Engineer: The target is the phosphatase NudJ from Pseudomonadota.

Target sequence: MWQPHITVAAVIEYQGSFLLVSDNTSRGVMLNQPAGHLEPNEDLIAAVIREVKEESSMDFRPEKIVGMYLYHPNPEQTYLRICFTGSLLDYTKTPCPAQDDDGVIAANWFDLATIRKRASEHRSQLVIQCIDDYLNGQLYPLSMLHNIVPNYMLKVD

Starting minibinder: QESPETEDEDNYPLRHVSRALKRRLVERGMSREDAKQLIKRLVDAAKNGRYDAEAMRELQRRLGDDPANQILIRRLEELLEKERRRQQ

A model of the two together, with the target as the first chain:
Amino acid sequence: MWQPHITVAAVIEYQGSFLLVSDNTSRGVMLNQPAGHLEPNEDLIAAVIREVKEESSMDFRPEKIVGMYLYHPNPEQTYLRICFTGSLLDYTKTPCPAQDDDGVIAANWFDLATIRKRASEHRSQLVIQCIDDYLNGQLYPLSMLHNIVPNYMLKVD
Amino acid sequence: QESPETEDEDNYPLRHVSRALKRRLVERGMSREDAKQLIKRLVDAAKNGRYDAEAMRELQRRLGDDPANQILIRRLEELLEKERRRQQ
């Protein structure tokens, strides 16, 4: 059955550099934001905190939404990326994947010039698009997101 | 017509479901290594055209009581069946 992929990602900047992960793919090692799929019954904010922690070991505090991005890498697949930005609890930690079995092999800070120069190594067009939109001041409040907990998940005797 | 590089080419649906299930097993008290091995048993069996019923029963025993976890298990079963059929 065809279904869209709902994903979350984070644009995280520190002193002119951006946090990116190195994903080991069939095309080689590709750069991406810390990112991944929304899971069943998961809140979007919880999902992006989890993905940043899993892929970089960093403790992310989402503060704004950069945008929502509809992307069709091929005729059979549709992705909706909800891209956040915000801050880290501790910038002195060295980024690294929390586990080595998930395809992400490294996490590092990259300056913008390096990111642009290495465009052929971007996992998708979304990598630079999200950064450019963030740099252009495209920011939306988190209050546009609503996690509605349905009654069937609230069991009361 | 021209096919861009895709997550399906890297078997990304299986990667993300496997990662989610491993994390949920660890949340239920399984060691990280045991969680990795349980999922690996299922995937390796499927890549050889087989179904590891014991590993699937253990996965269901550990996580199957929660509806969200059951959704991920069912998705894993679909992906493993697809993988088994590729081996025929």

Analyst: All structures and outcomes here are computed predictions, with no experimental test behind them.

Engineer: I'm tempted to drop D8N with R15I from the panel. In the binder's first helix, Asp8 hydrogen-bonds to target Gln77. Arg15 forms a salt bridge with target Asp23 and bonds to the Asp102 backbone, though it sits near the target's positive Arg123. Would I miss a better binder?

Analyst: No, drop it; predicted binding declines. The binder repositions, Asn8 rests against target Tyr71 and Pro73, and Ile15 has no lasting partner. Losing the salt bridge may matter, but these two replacements can't be separated here.

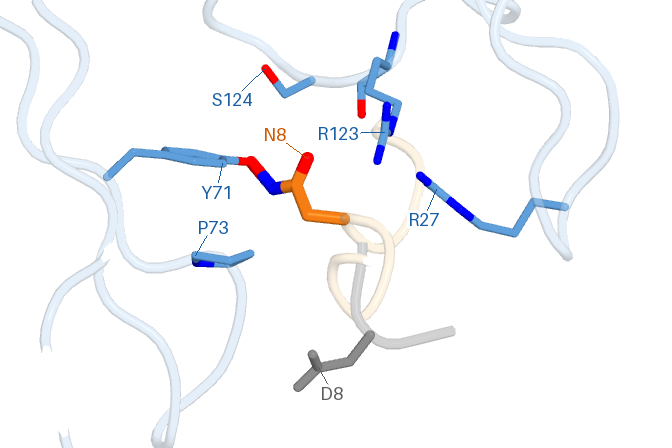
D8N near target Arg27, Tyr71, Pro73 and Arg123, with the old binder laid onto the new pose; old side chains are gray, new ones orange and target residues blue. Here and below, any dashes link polar atoms that lie close in one sampled model; some don't hold up in repeat predictions, and the text doesn't count them.

Engineer: Binder His16, in the same helix, lies against target His37. Does H16Y bind less well than the baseline?

Analyst: No, it is predicted to bind better and becomes the baseline. Tyr16 keeps that contact while the binder moves, letting its Lys22 bond to the target's Asp101 backbone and its Arg32 pair with Asp101 and Asp102. The gain may come from this repositioning more than from the ring itself.

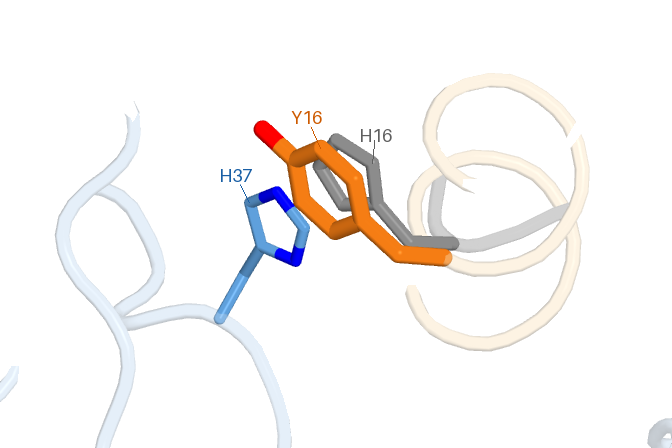
H16Y beside target His37.

Engineer: Binder Glu5, in the opening loop, grazes target Pro73, while Arg15 pairs with target Asp23 and leans on Gly103. Would ordering E5S with R15N give me a better binder?

Analyst: No, a much worse one is expected. Ser5 only brushes target Arg27 and Gln77, Asn15 is disengaged, and binder Asp10 loses its hydrogen bonds to target Ser26. I suspect position 15, which had more to lose.

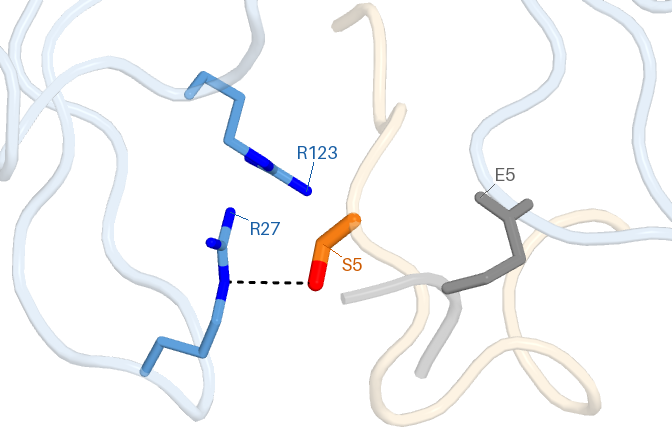
E5S near target Arg27 and Arg123, with the old binder laid onto the new pose.

Engineer: Binder Lys22 pairs with target Asp101 and Asp102 and bonds to the Asp101 backbone. Give me a call on K22R: keep, cut, or indifferent?

Analyst: Cut; modelled binding worsens. Arg22 makes no persistent contact, and as the binder shifts, its Arg32 also loses both aspartates. The charge is unchanged, so arginine's bulkier tip may fit this arrangement poorly.

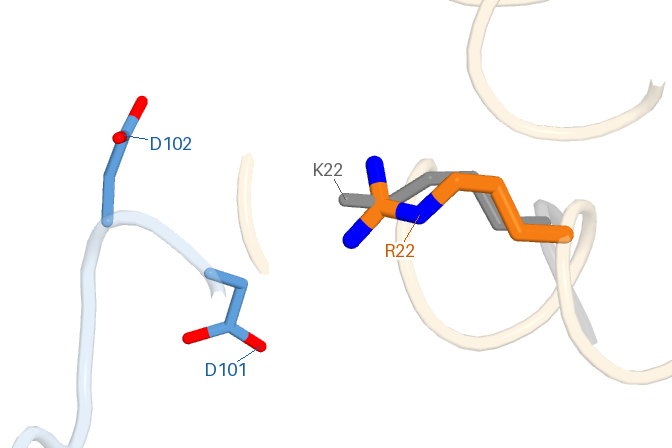
K22R beside target Asp101 and Asp102.

Engineer: Binder Thr6 and Glu9, early in the first helix, have no regular partners on the target. Any binding penalty from T6L with E9M?

Analyst: None predicted, and no bonus either, so the baseline stands. Leu6 meets target Asn74 and Met9 meets Pro73, but the binder moves and its Asp10 releases target Ser26. The gains and losses may cancel.

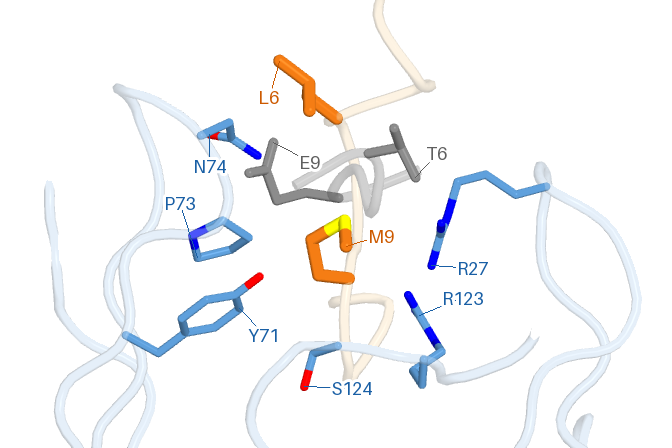
E9M and T6L near target Tyr71, Pro73 and Asn74, with the old binder laid onto the new pose.

Engineer: Binder Glu7 skims target Arg27, Tyr71, Arg123 and Ser124, and Lys22 holds the Asp101 and Asp102 pair. If I drop E7D with K22E, do I miss a better binder?

Analyst: No, drop it; predicted binding falls sharply, and no reliable bound arrangement emerges. Glu22 would put a negative charge beside two target aspartates, a plausible cause, although E7D could contribute.

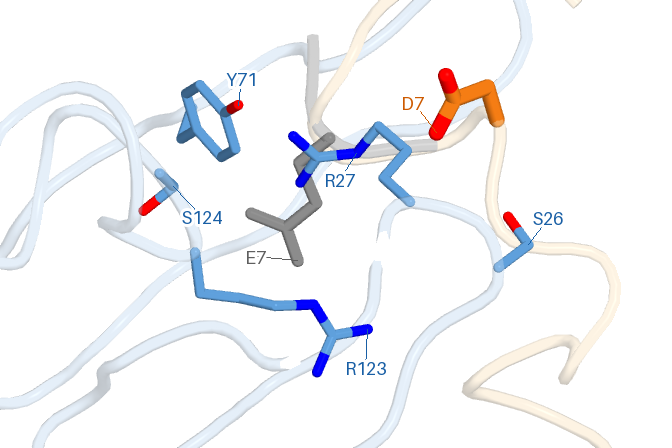
E7D near target Arg27, Tyr71, Arg123 and Ser124, with the variant laid onto the earlier design's pose.

Engineer: What about R15N alone, where the binder's arginine contacts target Asp23 and Gly103? Does it bind less well than the baseline?

Analyst: Yes, far less well in the prediction. Asn15 holds nothing, the binder is displaced, and its Asp10 and Lys22 each lose hydrogen bonding. This replacement is enough to account for the earlier drop with E5S. A short, neutral amide probably can't supply the reach and charge that suit Asp23.

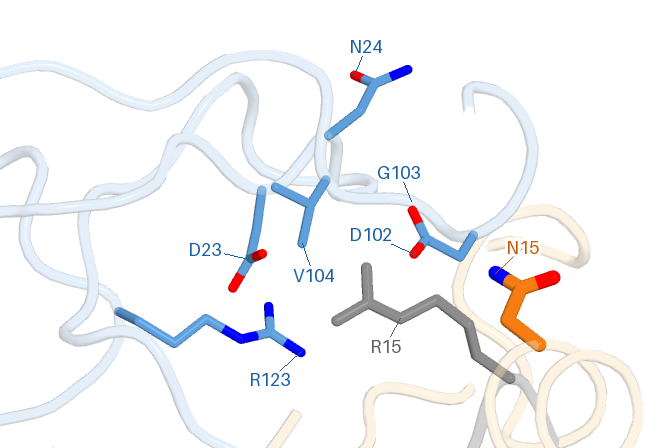
R15N near target Asp23, Asp102, Gly103 and Arg123.

Engineer: Binder Tyr16 lies against target His37. Binder Arg23 pairs with target Glu39 and Glu54 and touches the like-charged Arg50. Would ordering Y16E with R23E get me a better binder?

Analyst: No, a far worse one by prediction, with no trustworthy placement on the target. Removing a ring and turning a positive charge negative beside two glutamates could each be costly.

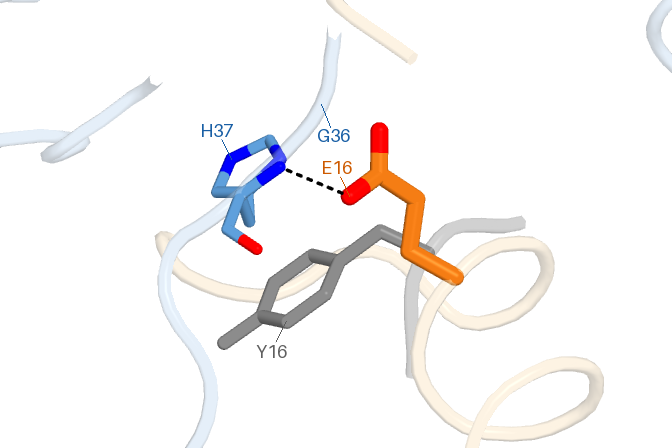
Y16E beside target Gly36 and His37.

Engineer: Binder Tyr12 nestles against target His37, Tyr79 and Arg123. Arg32, in the second helix, touches target Gln99 and pairs with Asp101 and Asp102. Keep, cut, or indifferent on Y12W with R32A?

Analyst: Cut; computed binding worsens. Trp12 retains His37 and Arg123 but loses Tyr79, and Ala32 is out of contact. The shifted binder gains salt bridges from Arg19 to target Asp101 and from Lys36 to Asp100, apparently too little compensation. Either replacement could be responsible.

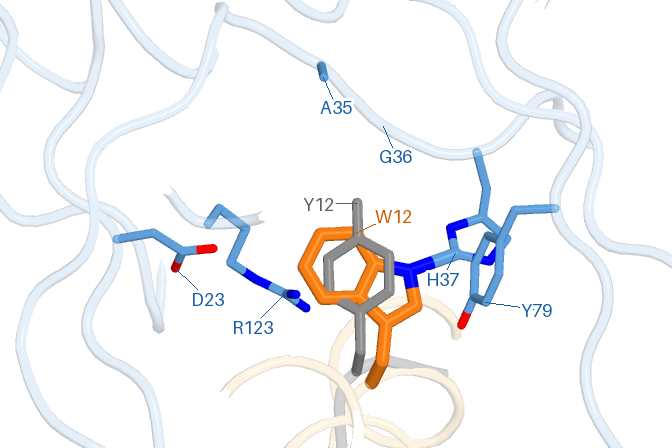
Y12W among target His37, Tyr79 and Arg123.

Engineer: Binder Pro13, in the first helix, touches target His5, and Lys36, in the second, touches target Asp101. Any penalty from P13S with K36R?

Analyst: None; it's a predicted bonus, and both enter the baseline. The new side chains make only glancing contacts, Ser13 with target His5 and His37, and Arg36 with Asp100. The binder resettles, its Asp8 taking over target Ser26 from Asp10 and pairing with Arg27, while its Arg19 loses target Glu54. Removing proline might relax the helix, but neither replacement earns the credit alone.

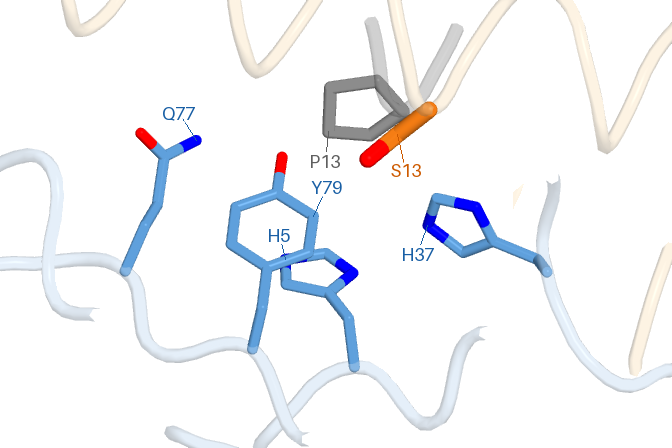
P13S near target His5, His37, Gln77 and Tyr79.

Engineer: Binder Glu9 now sits against target Pro73, Gln77 and Tyr79, hydrogen-bonding to Tyr79 and pairing with Arg123. Would leaving out E9N mean missing a better binder?

Analyst: No, leave it out; predicted binding drops steeply. Asn9 bonds to target His5 and Gln77 instead, the salt bridge disappears, and the displaced binder's Asp8 loses target Ser26. Glu9 was idle when E9M was tolerated, but in this arrangement its length and charge seem to make it an anchor.

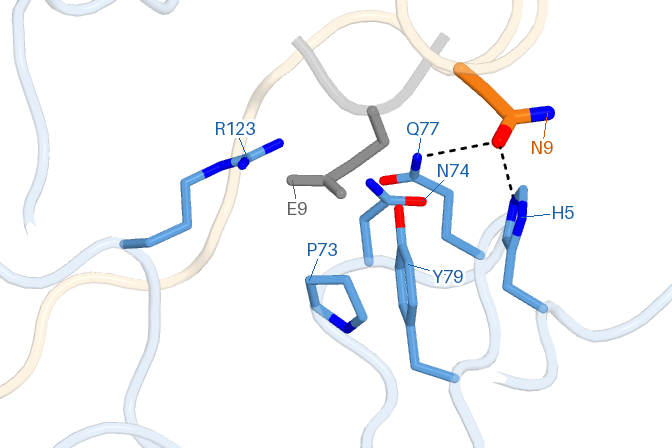
E9N near target His5, Gln77, Tyr79 and Arg123.

Engineer: Binder Tyr16 now contacts target Ala35, Gly36, His37, Glu51 and Glu55, with hydrogen bonds to Glu55 and the Ala35 backbone. Does Y16F bind less well?

Analyst: No, about as well in the model, and the baseline keeps tyrosine. Phe16 gives up the hydrogen bonds and Glu55 but retains the other contacts. The ring appears to matter more than the hydroxyl, whose bonds may only repay the cost of removing it from water.

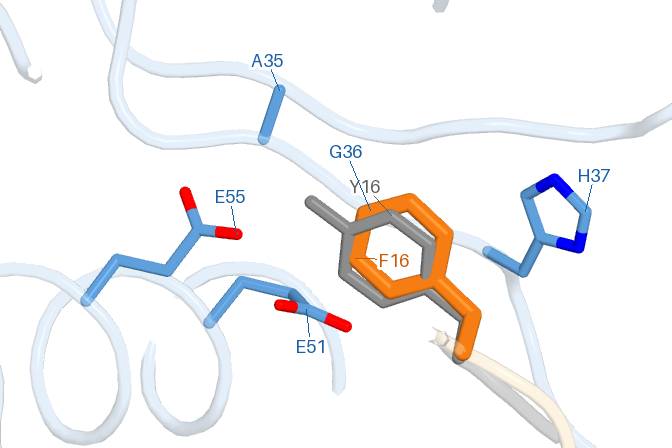
Y16F among target Ala35, Gly36, His37, Glu51 and Glu55.

Engineer: Binder Glu9 holds target Tyr79 and Arg123, and Ala20 touches target Glu39. Would ordering E9P with A20P improve on what I have?

Analyst: No, expect a much worse binder. Pro9 meets target Tyr71, Tyr79 and Leu126 and makes a backbone bond to Asn32, but loses the salt bridge. Pro20 still touches Glu39. The binder moves, and its Asp8 leaves target Ser26. Proline lacks the amide hydrogen a helix uses, so distortion may add to the cost of losing Glu9.

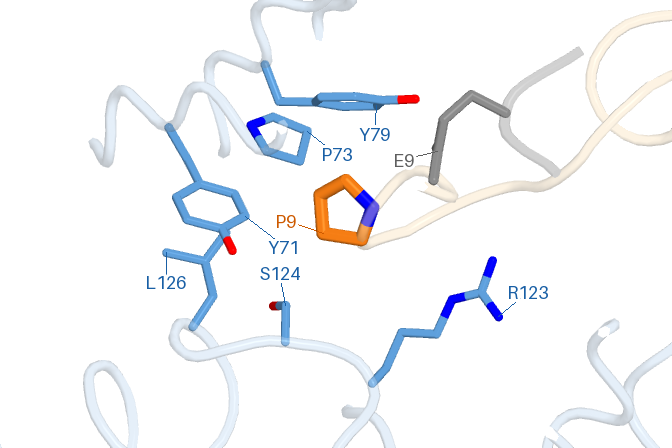
E9P near target Tyr71, Tyr79, Arg123 and Leu126, with the old binder laid onto the new pose.

Engineer: Binder Arg15 still pairs with target Asp23 and touches Gly103. What's your call on R15I by itself?

Analyst: Cut; predicted binding worsens. Ile15 keeps the Gly103 contact but cannot form a salt bridge. Together with R15N, that suggests this position needs its positive charge.

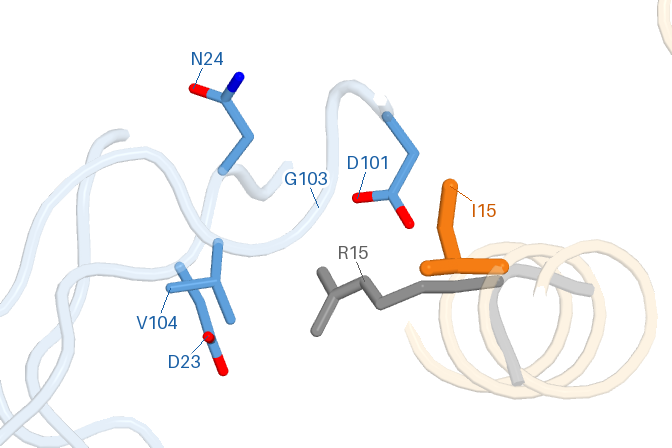
R15I near target Asp23, Asp101 and Gly103.

Engineer: Binder Asp8 lies against target Ser26, bonds to its side chain and backbone, and pairs with Arg27. Any penalty from D8E?

Analyst: None computed, and no bonus, so the baseline is unchanged. Glu8 keeps only the Ser26 side-chain bond, while binder Thr6 gains one to target Glu76. This spot seems to accept either acid.

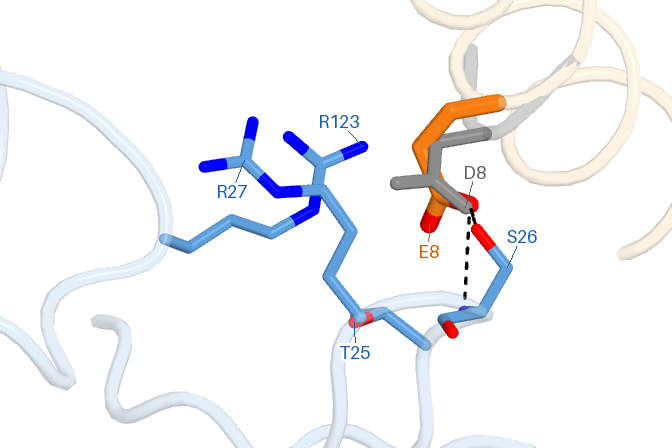
D8E near target Thr25, Ser26 and Arg27.

Engineer: I'm tempted to drop the candidate with E5K, R19S, A20L and K22E. Binder Glu5 grazes target Pro73, Asn74 and Gln77, and Arg19 pairs with Glu51, Glu55 and Asp101 while touching Gln99. Binder Ala20 meets target Glu39, and Lys22 now just brushes Asp101. Would I miss a better binder?

Analyst: No, drop it; predicted binding declines greatly, with no credible docking. Removing Arg19 and adding an acid at 22 probably clashes with the needs of this negative surface, though I can't apportion blame among four replacements.

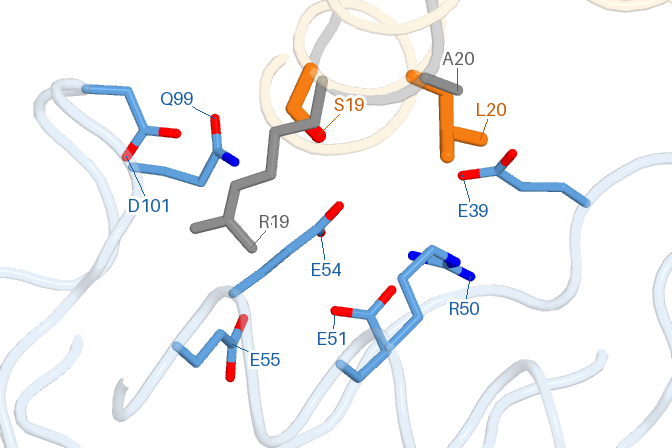
R19S and A20L near target Glu39, Glu51, Glu55 and Asp101, with the variant laid onto the earlier design's pose.

Engineer: Take E5S, D8E, Y16H and R75E together. Binder Glu5 skims the target loop around Asn74, Asp8 holds Ser26 and Arg27, Tyr16 spans Ala35 to His37 plus Glu51 and Glu55, and Arg75, in the fourth helix, grazes target His5. Does this candidate bind less well?

Analyst: No, it is predicted to bind better, and all four join the baseline. Ser5 lightly touches target Asn74 and Gln77, Glu8 engages Ser26 and Arg27, the restored His16 lies on Gly36 and His37, and Glu75 has no regular partner. Binder Pro4 newly contacts target Arg27 and Pro73 and makes a backbone bond to Asn74. That added grip may explain the gain, but no single replacement can claim it, and D8E alone was neutral.

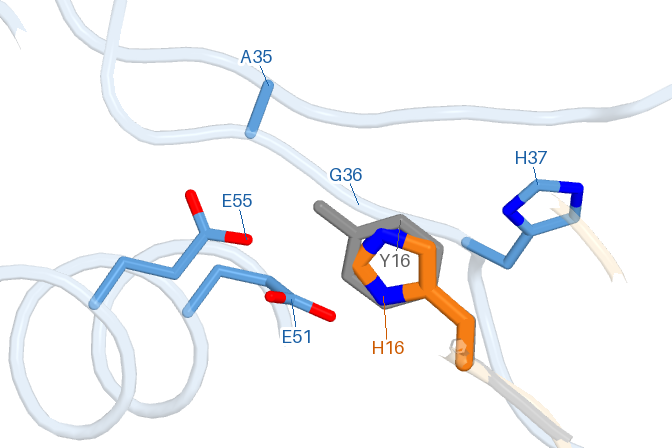
Y16H among target Ala35, Gly36, His37, Glu51 and Glu55.

Engineer: Binder Glu9 retains target Pro73, Gln77, Tyr79 and Arg123, and Asp10 bonds to Gln77. Would ordering E9R with D10I give me a better binder?

Analyst: No, a far worse one is predicted. Arg9 pairs with target Glu76 and touches Gln77, abandoning Tyr79 and Arg123. Ile10 is unengaged, and binder Pro4 loses its contacts. Charge reversal near Arg123 is a likely contributor, though D10I may share the blame.

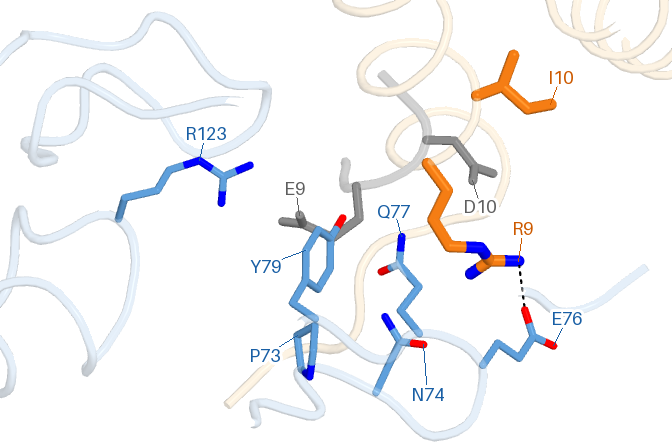
E9R and D10I near target Glu76, Gln77, Tyr79 and Arg123.

Engineer: Which design is best overall, and what does this target want?

Analyst: The best carries E5S, D8E, P13S, K36R and R75E, with histidine back at 16. It is predicted to bind far better than the start, through a confidently modelled interface.

Final sequence: QESPSTEEEDNYSLRHVSRALKRRLVERGMSREDARQLIKRLVDAAKNGRYDAEAMRELQRRLGDDPANQILIRELEELLEKERRRQQ

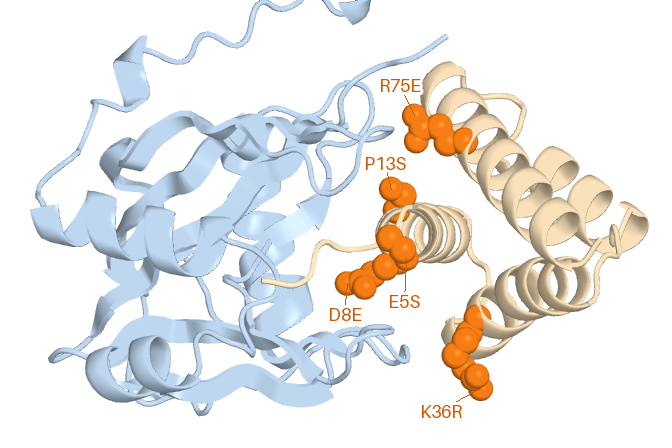
The final complex, with the target pale blue, the binder pale orange and side chains that differ from the start as orange spheres.

Analyst: The predictions favor a first helix that is acidic early and basic later. The binder's Glu9 anchors it at target Tyr79 and Arg123, with either acid at 8 facing Ser26 and Arg27. In the middle, binder Tyr12 and a ring at 16, whether histidine, tyrosine or phenylalanine, lie against target His37.

Binder Arg15 has the clearest case among the positive residues, pairing with target Asp23. Binder Arg19 meets target Glu55 and Asp101, Arg23 meets Glu39 and Glu54, and Arg24 meets Glu39, though none of these was replaced alone. At the edges, binder Pro4 touches target Pro73, and Ile71 and Leu72 provide hydrophobic contact with target Pro40.

The predictions argue against neutralizing Arg15, replacing an engaged Glu9, or swapping Lys22 for arginine. From combined replacements, they also caution against acids at 16, 22 or 23 and against adding prolines to the first helix.